Engineer: The target is a polyketide cyclase/dehydrase from Asticcacaulis, possibly a single domain of it. The site spans a helix, a strand and neighbouring loops.

Target sequence: MALKVEKRIGIQTPVDTVYEILQDIEGWVQWSPIHKEAKGKLGFGAPVRFMEHYEGLGDWEINGFVSDWSPLSHIHIGVPKKFYEGSLIRFYELNILSDTACDFAIGAQFSGFLSEREGKKYRSYLREGFAKFAEALKAKAEGTI

Starting minibinder, 63 residues: SRRERAFRKDIEKYREALRDLAEALRALAEARGDRERRRARYEVEYLLSKVIYYYRMILRFFQ

Modelled complex:
Amino acid sequence: MALKVEKRIGIQTPVDTVYEILQDIEGWVQWSPIHKEAKGKLGFGAPVRFMEHYEGLGDWEINGFVSDWSPLSHIHIGVPKKFYEGSLIRFYELNILSDTACDFAIGAQFSGFLSEREGKKYRSYLREGFAKFAEALKAKAEGTI
Amino acid sequence: SRRERAFRKDIEKYREALRDLAEALRALAEARGDRERRRARYEVEYLLSKVIYYYRMILRFFQ
């Protein structure tokens, strides 16, 4: 059984534009309102580190690895946890709607008894932060440049 | 054995990734225009990472 916290947004650009922004993980600090730090480079099993800030909750450190990835489609970051804590996956997913539009989703999946309880406790803060991330990504992709 | 089955699966994944990488490199060489070339480059980078990953998994069998 799993708890999923997710925000979706339509972006009026080709999927390529959004992916180019997302694949540059270390560039996220330049535009994402929730990232204080973003370290890593895409590669199977490659380490990724985020220091995120959620209004009302505070700072949240993520130390994970690229657990799955496909260009123009998705990036999944697995967060290793002790066996009794369950698991956490952060996901960033794209779907093509047309040559000029795509759909973006950002989220977290909490699996396991303790992980799901933690997810429920924080889900409103995460939804707000994910919404801010999604809106900023949309603004950057659709921006005047 | 389970260990040997995993090893054979890793070999098959490695071979598959090599074939896909070869095809992606051909697509990159034949790409016309910035968008097609950029997408081909993304695919090559992805497949190269996959090749390296499965090669490492194969080598762990001999540790």
């Amino acid at each position: 059984m799993a708890l999923k916290v997710e925000k979706r947004i339509g972006i009026q650009t080709p999927v390529d534009t959004v992916y180019e922004i997302l694949q540059d993980i270390e560039g996220w600090v330049q535009w994402s309102p929730i990232h204080k730090e973003a370290k890593g480079k895409l590669g199977f099993g490659a380490p990724v580190r985020f220091m995120e800030h959620y209004e009302g909750l505070g700072d949240w450190e993520i130390n994970g690895f690229v657990s799955d990835w496909s260009p123009l489609s998705h990036i999944h970051i697995g967060v290793p946890k002790k066996f009794y804590e369950g698991s956490l996956i952060r996901f960033y997913e794209l779907n093509i709607l047309s040559d000029t539009a795509c759909d973006f989703a950002i989220g977290a999946q909490f699996s396991g008894f303790l992980s799901e309880r933690e997810g429920k406790k924080y889900r409103s803060y995460l939804r707000e932060g994910f919404a801010k991330f999604a809106e900023a990504l949309k603004a950057k992709a659709e921006g005047t440049i | 054995s389970r260990r040997e089955r995993a090893f054979r699966k890793d070999i098959e994944k490695y071979r598959e990734a090599l074939r896909d990488l070869a095809e992606a490199l051909r697509a990159l060489a034949e790409a016309r225009g910035d968008r097609e070339r950029r997408r081909a480059r993304y695919e090559v980078e992805y497949l190269l990472s996959k090749v390296i990953y499965y090669y490492r998994m194969i080598l762990r069998f001999f540790q």

How do they meet?

Analyst: Through the binder's second helix. Its Arg35 and Arg39 pair with target Asp16, while Tyr42, Tyr46, Ser49, Lys50 and Tyr53 lie along target Tyr19, Phe44, Trp69, Pro71 and Leu72. All structures and outcomes here are computed, not measured.

Engineer: Each round swaps binder residues in the incumbent, the best design so far. First is Glu45 to Asp, where the glutamate grazes target Trp69. Would that impair recognition?

Analyst: No, predicted recognition stays steady. Aspartate also just brushes Trp69, so side-chain length seems unimportant here. Glu45 stays.

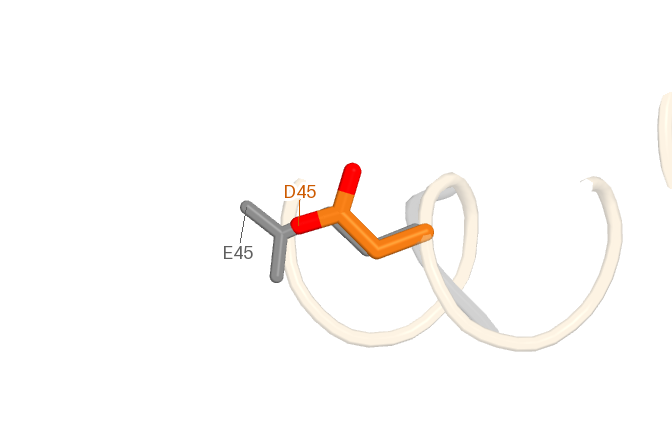
Glu45 to Asp, with the old side chain gray and the new one orange; target residues, blue in these close-ups, are too distant to appear. Throughout, dashed lines are the polar contacts of just the one model drawn; the description keeps to bonds found in a majority of the models.

Engineer: Tyr53 rests on target Phe44. How does Tyr53 to Phe affect the bound state?

Analyst: The modelled bound state is essentially unaltered. Phenylalanine keeps that contact, suggesting the hydroxyl adds little. The incumbent stands.

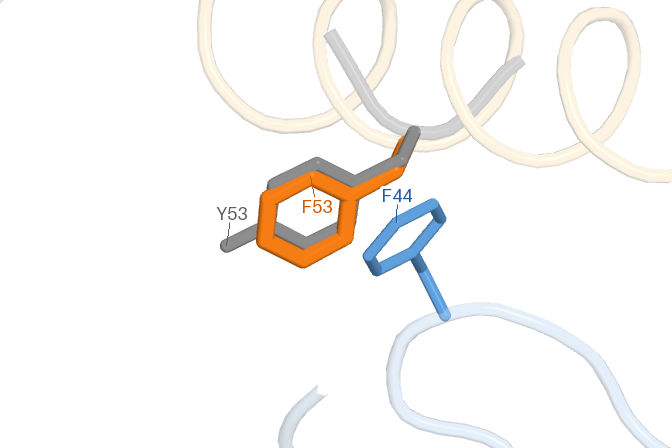
Tyr53 to Phe, beside target Phe44.

Engineer: Tyr42 lies against target Tyr19, Pro71 and Leu72. With Tyr42 to Glu, should we expect improvement?

Analyst: No, expect a steep decline, with no reliable binding arrangement. Glutamate probably fails because it replaces a ring on a nonpolar patch and brings negative charge near target Asp16 and Glu20.

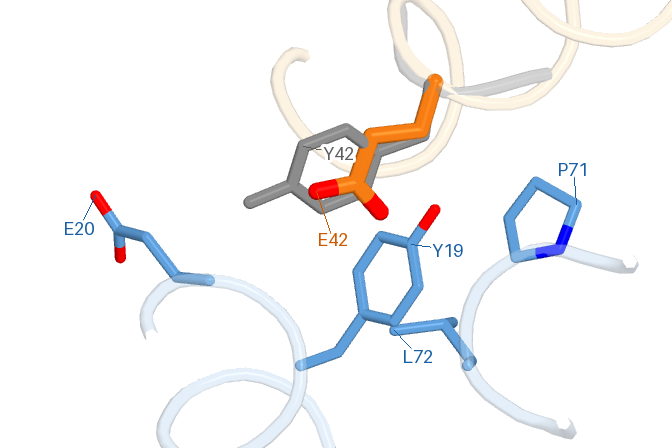
Tyr42 to Glu, laid onto the earlier pose, with target Tyr19, Glu20, Pro71 and Leu72.

Engineer: Next come Leu21 to Tyr and Tyr46 to Trp together. Leu21, in the first helix, has no lasting target contact; Tyr46 touches target Phe44, Trp69 and Pro71. The pair would impair recognition: true?

Analyst: Not true; predicted recognition improves, and both swaps enter the incumbent. Trp46 keeps those contacts, adds target Ser70 and hydrogen-bonds to the backbone of Trp69. Tyr21 makes no steady contact. The larger ring and its NH donor offer a plausible explanation, but this round cannot separate the swaps.

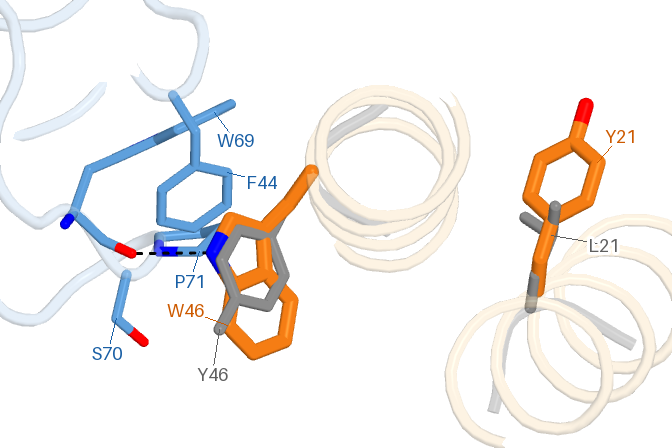
Tyr46 to Trp and Leu21 to Tyr, with target Phe44, Trp69, Ser70 and Pro71.

Engineer: How would you characterise Tyr42 to Trp, at the position touching target Tyr19, Pro71 and Leu72?

Analyst: The computed bound state is stabilised, so Trp42 is carried forward. It retains those partners and reaches target Asp16 and Glu20. Its broader ring probably covers more of the surface between the target's helix and loop.

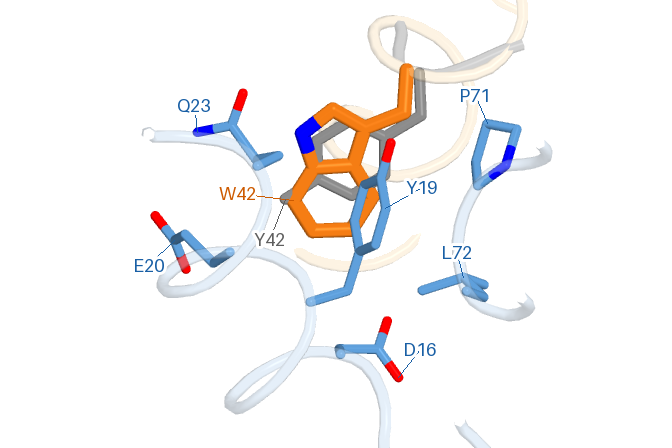
Tyr42 to Trp, with target Asp16, Tyr19, Glu20, Pro71 and Leu72.

Engineer: Glu45 skims target Trp69, and Lys50 leans on target Phe44. Should Glu45 to Arg with Lys50 to Pro improve the binder?

Analyst: No, expect a large decline. The binder has no dependable placement. Proline lacks the backbone NH a helix needs and may distort the binding helix, though the arginine could also contribute.

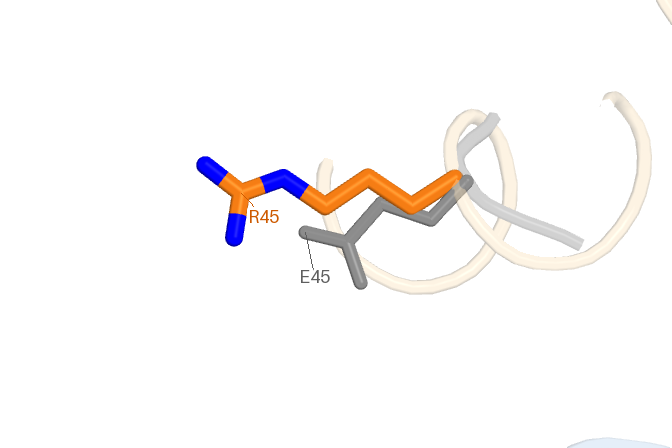
Glu45 to Arg, laid onto the earlier pose, with no target residue near enough to draw.

Engineer: Arg39 forms a salt bridge with target Asp16 and touches target Leu72. Would Arg39 to Ile impair recognition?

Analyst: No, recognition is predicted to hold steady. Isoleucine rests against Asp16, and binder Arg38 now forms a salt bridge there, which may compensate. The incumbent keeps Arg39.

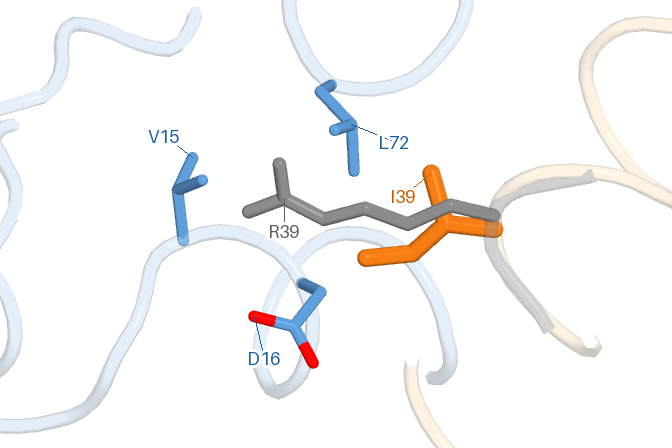
Arg39 to Ile, with target Val15, Asp16 and Leu72.

Engineer: Trp42 covers target Asp16, Tyr19, Glu20, Pro71 and Leu72. What does Trp42 to Phe do to the bound state?

Analyst: It is destabilised in the prediction. Phenylalanine keeps Tyr19, Glu20 and Pro71 and gains target Gln23, but loses Asp16 and Leu72. The smaller ring apparently cannot span the patch, and a new bridge from binder Arg38 to Glu20 does not make up for it.

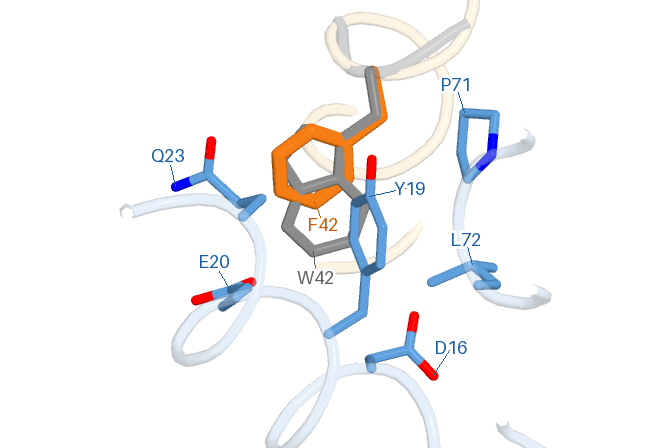
Trp42 to Phe, with target Asp16, Tyr19, Glu20, Gln23, Pro71 and Leu72.

Engineer: Arg35 bridges to target Asp16, while Arg38 only brushes target Asp16 and Glu20. Should we expect improvement from Arg35 to Asn with Arg38 to Gly?

Analyst: No, a severe decline is expected. Neither replacement holds a steady contact, and the binder shifts position. Losing positive charge beside the acidic residues probably hurts, and glycine may also loosen the helix.

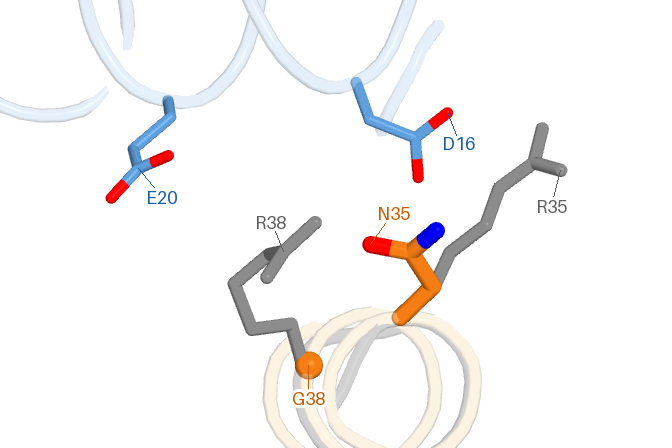
Arg35 to Asn and Arg38 to Gly, with target Asp16 and Glu20.

Engineer: Take Arg38 to Asn with Arg39 to Lys. Arg38 grazes those same acids; Arg39 engages target Asp16 and Leu72. Recognition would suffer: true?

Analyst: True, predicted recognition is badly impaired, and the complex has no trustworthy arrangement. Lysine keeps the charge but lacks arginine's forked hydrogen-bonding group, and Arg38 is no longer available as a substitute. Either swap could be responsible.

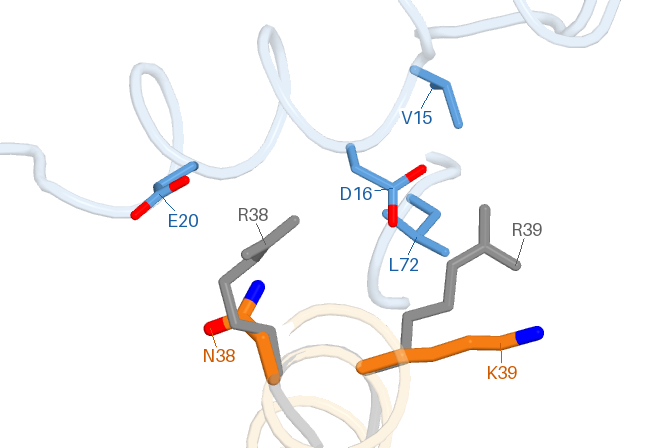
Arg39 to Lys and Arg38 to Asn, laid onto the earlier pose, with target Asp16, Glu20 and Leu72.

Engineer: Arg35 and Arg39 both pair with target Asp16, and Arg39 also meets target Leu72. How do Arg35 to Phe and Arg39 to His affect the bound state?

Analyst: The modelled bound state is strongly destabilised. Phe35 lies against Asp16, and His39 scarcely reaches Asp16 or Leu72. Both salt bridges are gone, and largely uncharged rings seem poor partners for that carboxylate.

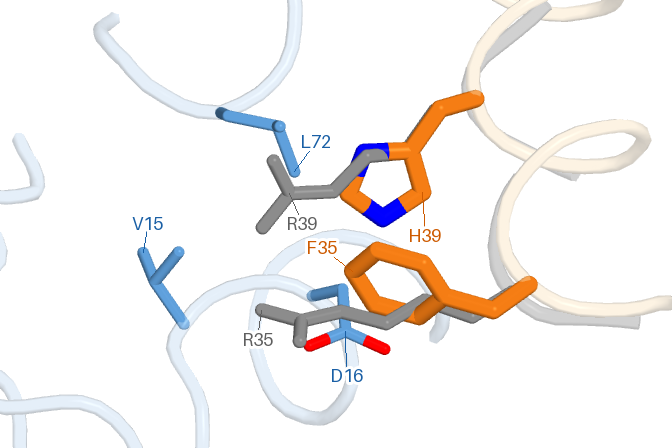
Arg35 to Phe and Arg39 to His, with target Val15, Asp16 and Leu72.

Engineer: Trp42 touches target Asp16 and Glu20 as well as Tyr19, Pro71 and Leu72. Should Trp42 to Arg improve things?

Analyst: No, expect a sharp decline. Arg42 bridges to both acids and still touches Tyr19 and Pro71, but loses Leu72. Binder Arg35 gives up its salt bridge, and binder Ser49 loses its hydrogen bond to the target Phe44 backbone and its contact with target Trp69. Local charge pairing seems to come at the cost of the wider fit.

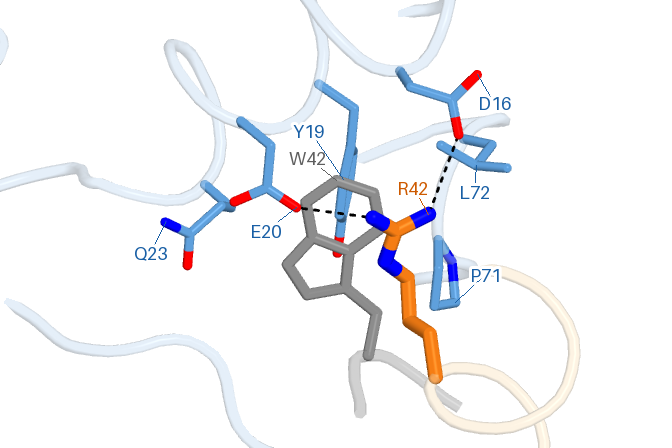
Trp42 to Arg, with target Asp16, Tyr19, Glu20, Pro71 and Leu72.

Engineer: Now Arg39 to Ser with Glu43 to Lys. Arg39 holds target Asp16 and Leu72; Glu43 skims target Pro71. Is recognition impaired?

Analyst: Yes, it is predicted to weaken. Ser39 only grazes Leu72, and Lys43 has no stable contact. Binder Arg38 bridges to target Glu20, which may not replace the lost link to Asp16, though the two swaps cannot be judged apart.

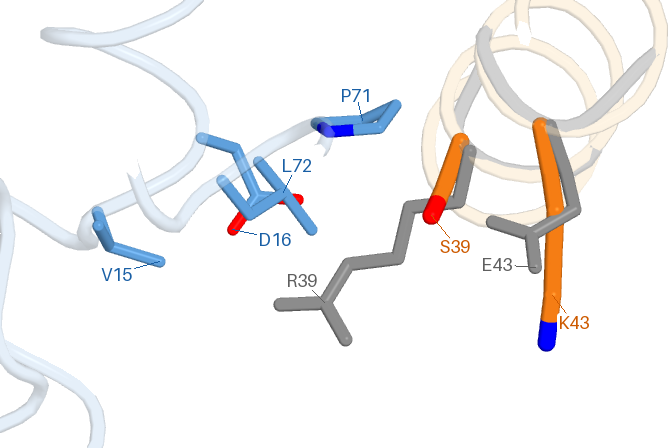
Arg39 to Ser and Glu43 to Lys, with target Asp16, Pro71 and Leu72.

Engineer: Trp46 sits against target Phe44, Trp69, Ser70 and Pro71, hydrogen-bonding to the Trp69 backbone. How would you characterise Trp46 to Arg?

Analyst: The computed bound state is destabilised, even though binder Arg38 gains a bridge to target Glu20. Arg46 touches the same neighbours but lacks the hydrogen bond. A flexible, charged chain probably suits this mostly nonpolar patch less than a rigid ring.

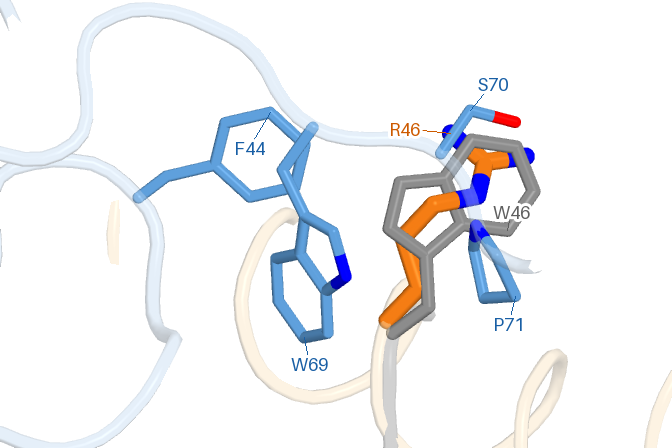
Trp46 to Arg, with target Phe44, Trp69, Ser70 and Pro71.

Engineer: Arg35 pairs with target Asp16, and Lys50 contacts target Phe44. With Arg35 to Met and Lys50 to Glu, should the binder improve?

Analyst: No, expect a major decline, with no convincing docked position. Methionine cannot form a salt bridge, and glutamate offers Phe44 a shorter nonpolar stretch and the opposite charge. Either or both could matter.

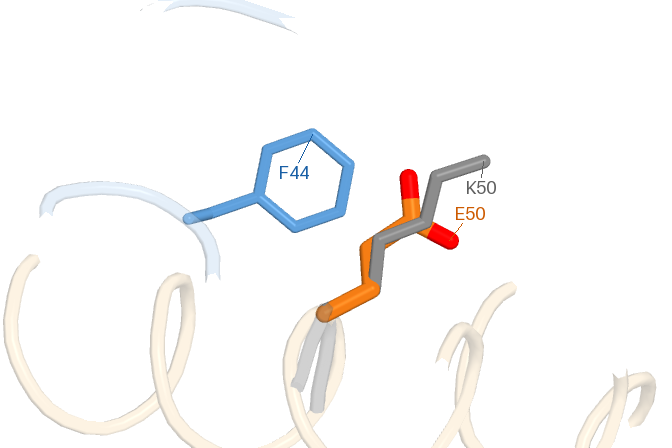
Lys50 to Glu, laid onto the earlier pose, beside target Phe44.

Engineer: Arg56 has no persistent target contact. Arg56 to Glu would impair recognition: true?

Analyst: Not true; predicted recognition stays steady. Glutamate makes no lasting contact either, which likely explains why reversing the charge is tolerated. Arg56 remains.

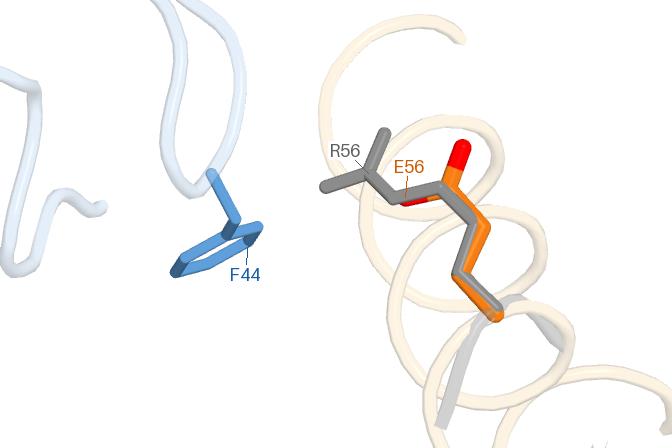
Arg56 to Glu, with target Phe44.

Engineer: What about Arg39 to Asn alone, replacing the residue that meets target Asp16 and Leu72?

Analyst: The predicted bound state is greatly destabilised, leaving the binder's placement uncertain. Since isoleucine is tolerated, lost charge cannot be the whole reason. Asparagine is short, polar and a poor helix former, so it may supply neither a salt bridge nor useful packing.

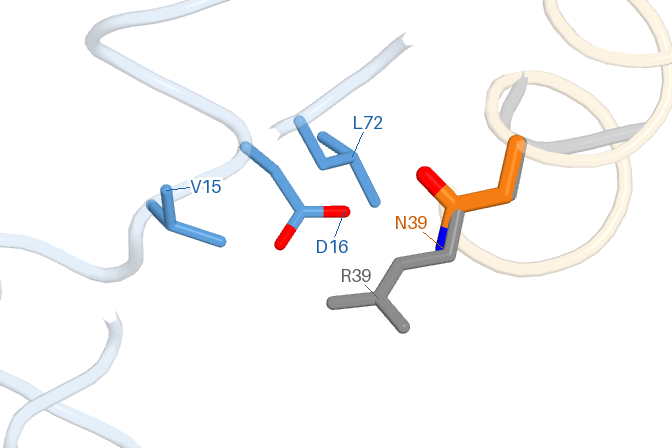
Arg39 to Asn, laid onto the earlier pose, with target Val15, Asp16 and Leu72.

Engineer: Tyr53 lies on target Phe44. Should we expect improvement from Tyr53 to Leu?

Analyst: No, expect no meaningful change. Leucine keeps the contact, and binder Ser49 now also nestles against Phe44. Nonpolar bulk appears sufficient without a ring. Tyr53 stays.

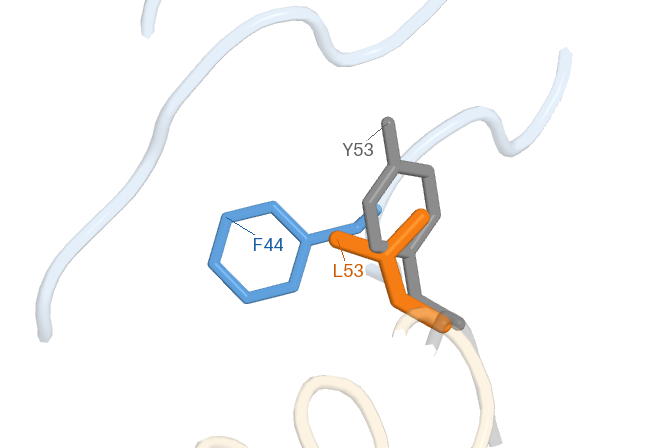
Tyr53 to Leu, beside target Phe44.

Engineer: Which design comes out best overall?

Analyst: The incumbent carrying Leu21 to Tyr, Tyr42 to Trp and Tyr46 to Trp. It is predicted to bind far better than the start, with a confidently modelled interface.

Final sequence: SRRERAFRKDIEKYREALRDYAEALRALAEARGDRERRRARWEVEWLLSKVIYYYRMILRFFQ

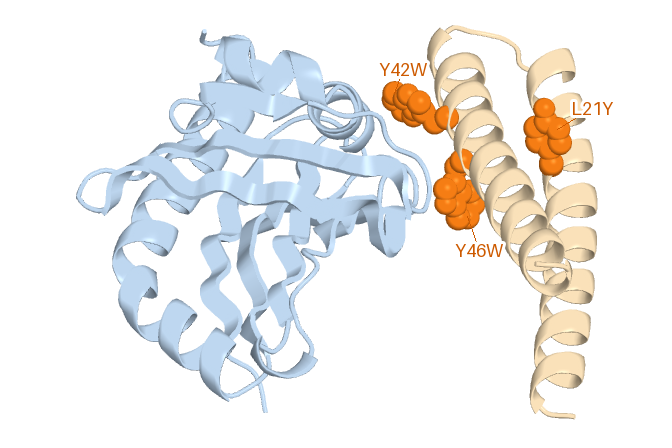
The final complex, with the target pale blue, the binder pale orange and side chains that differ from the start as orange spheres.

Engineer: So what does this target want from a binder?

Analyst: The predictions favor a helix with two broad aromatic anchors. Trp42 spans the patch around target Tyr19, Pro71 and Leu72. Trp46 meets target Phe44 through to the Trp69 to Pro71 stretch, adding a backbone hydrogen bond, though its gain comes paired with Tyr21.

They also favor arginines at binder positions 35 and 39, facing target Asp16. Isoleucine can serve at 39 with Arg38 alongside, while Arg35 is only ever changed together with another residue. Near target Phe44, the favored design keeps the Ser49 hydrogen bond and Lys50 packing, and position 53 accepts tyrosine, phenylalanine or leucine. Binder positions 45 and 56 tolerate aspartate and glutamate, respectively.

The predictions argue against charged side chains at 42 or arginine at 46, phenylalanine in place of Trp42, and short polar residues at 39. Removing several of the arginines near Asp16 at once also fares poorly, and proline or glycine within the binding helix is a likely risk.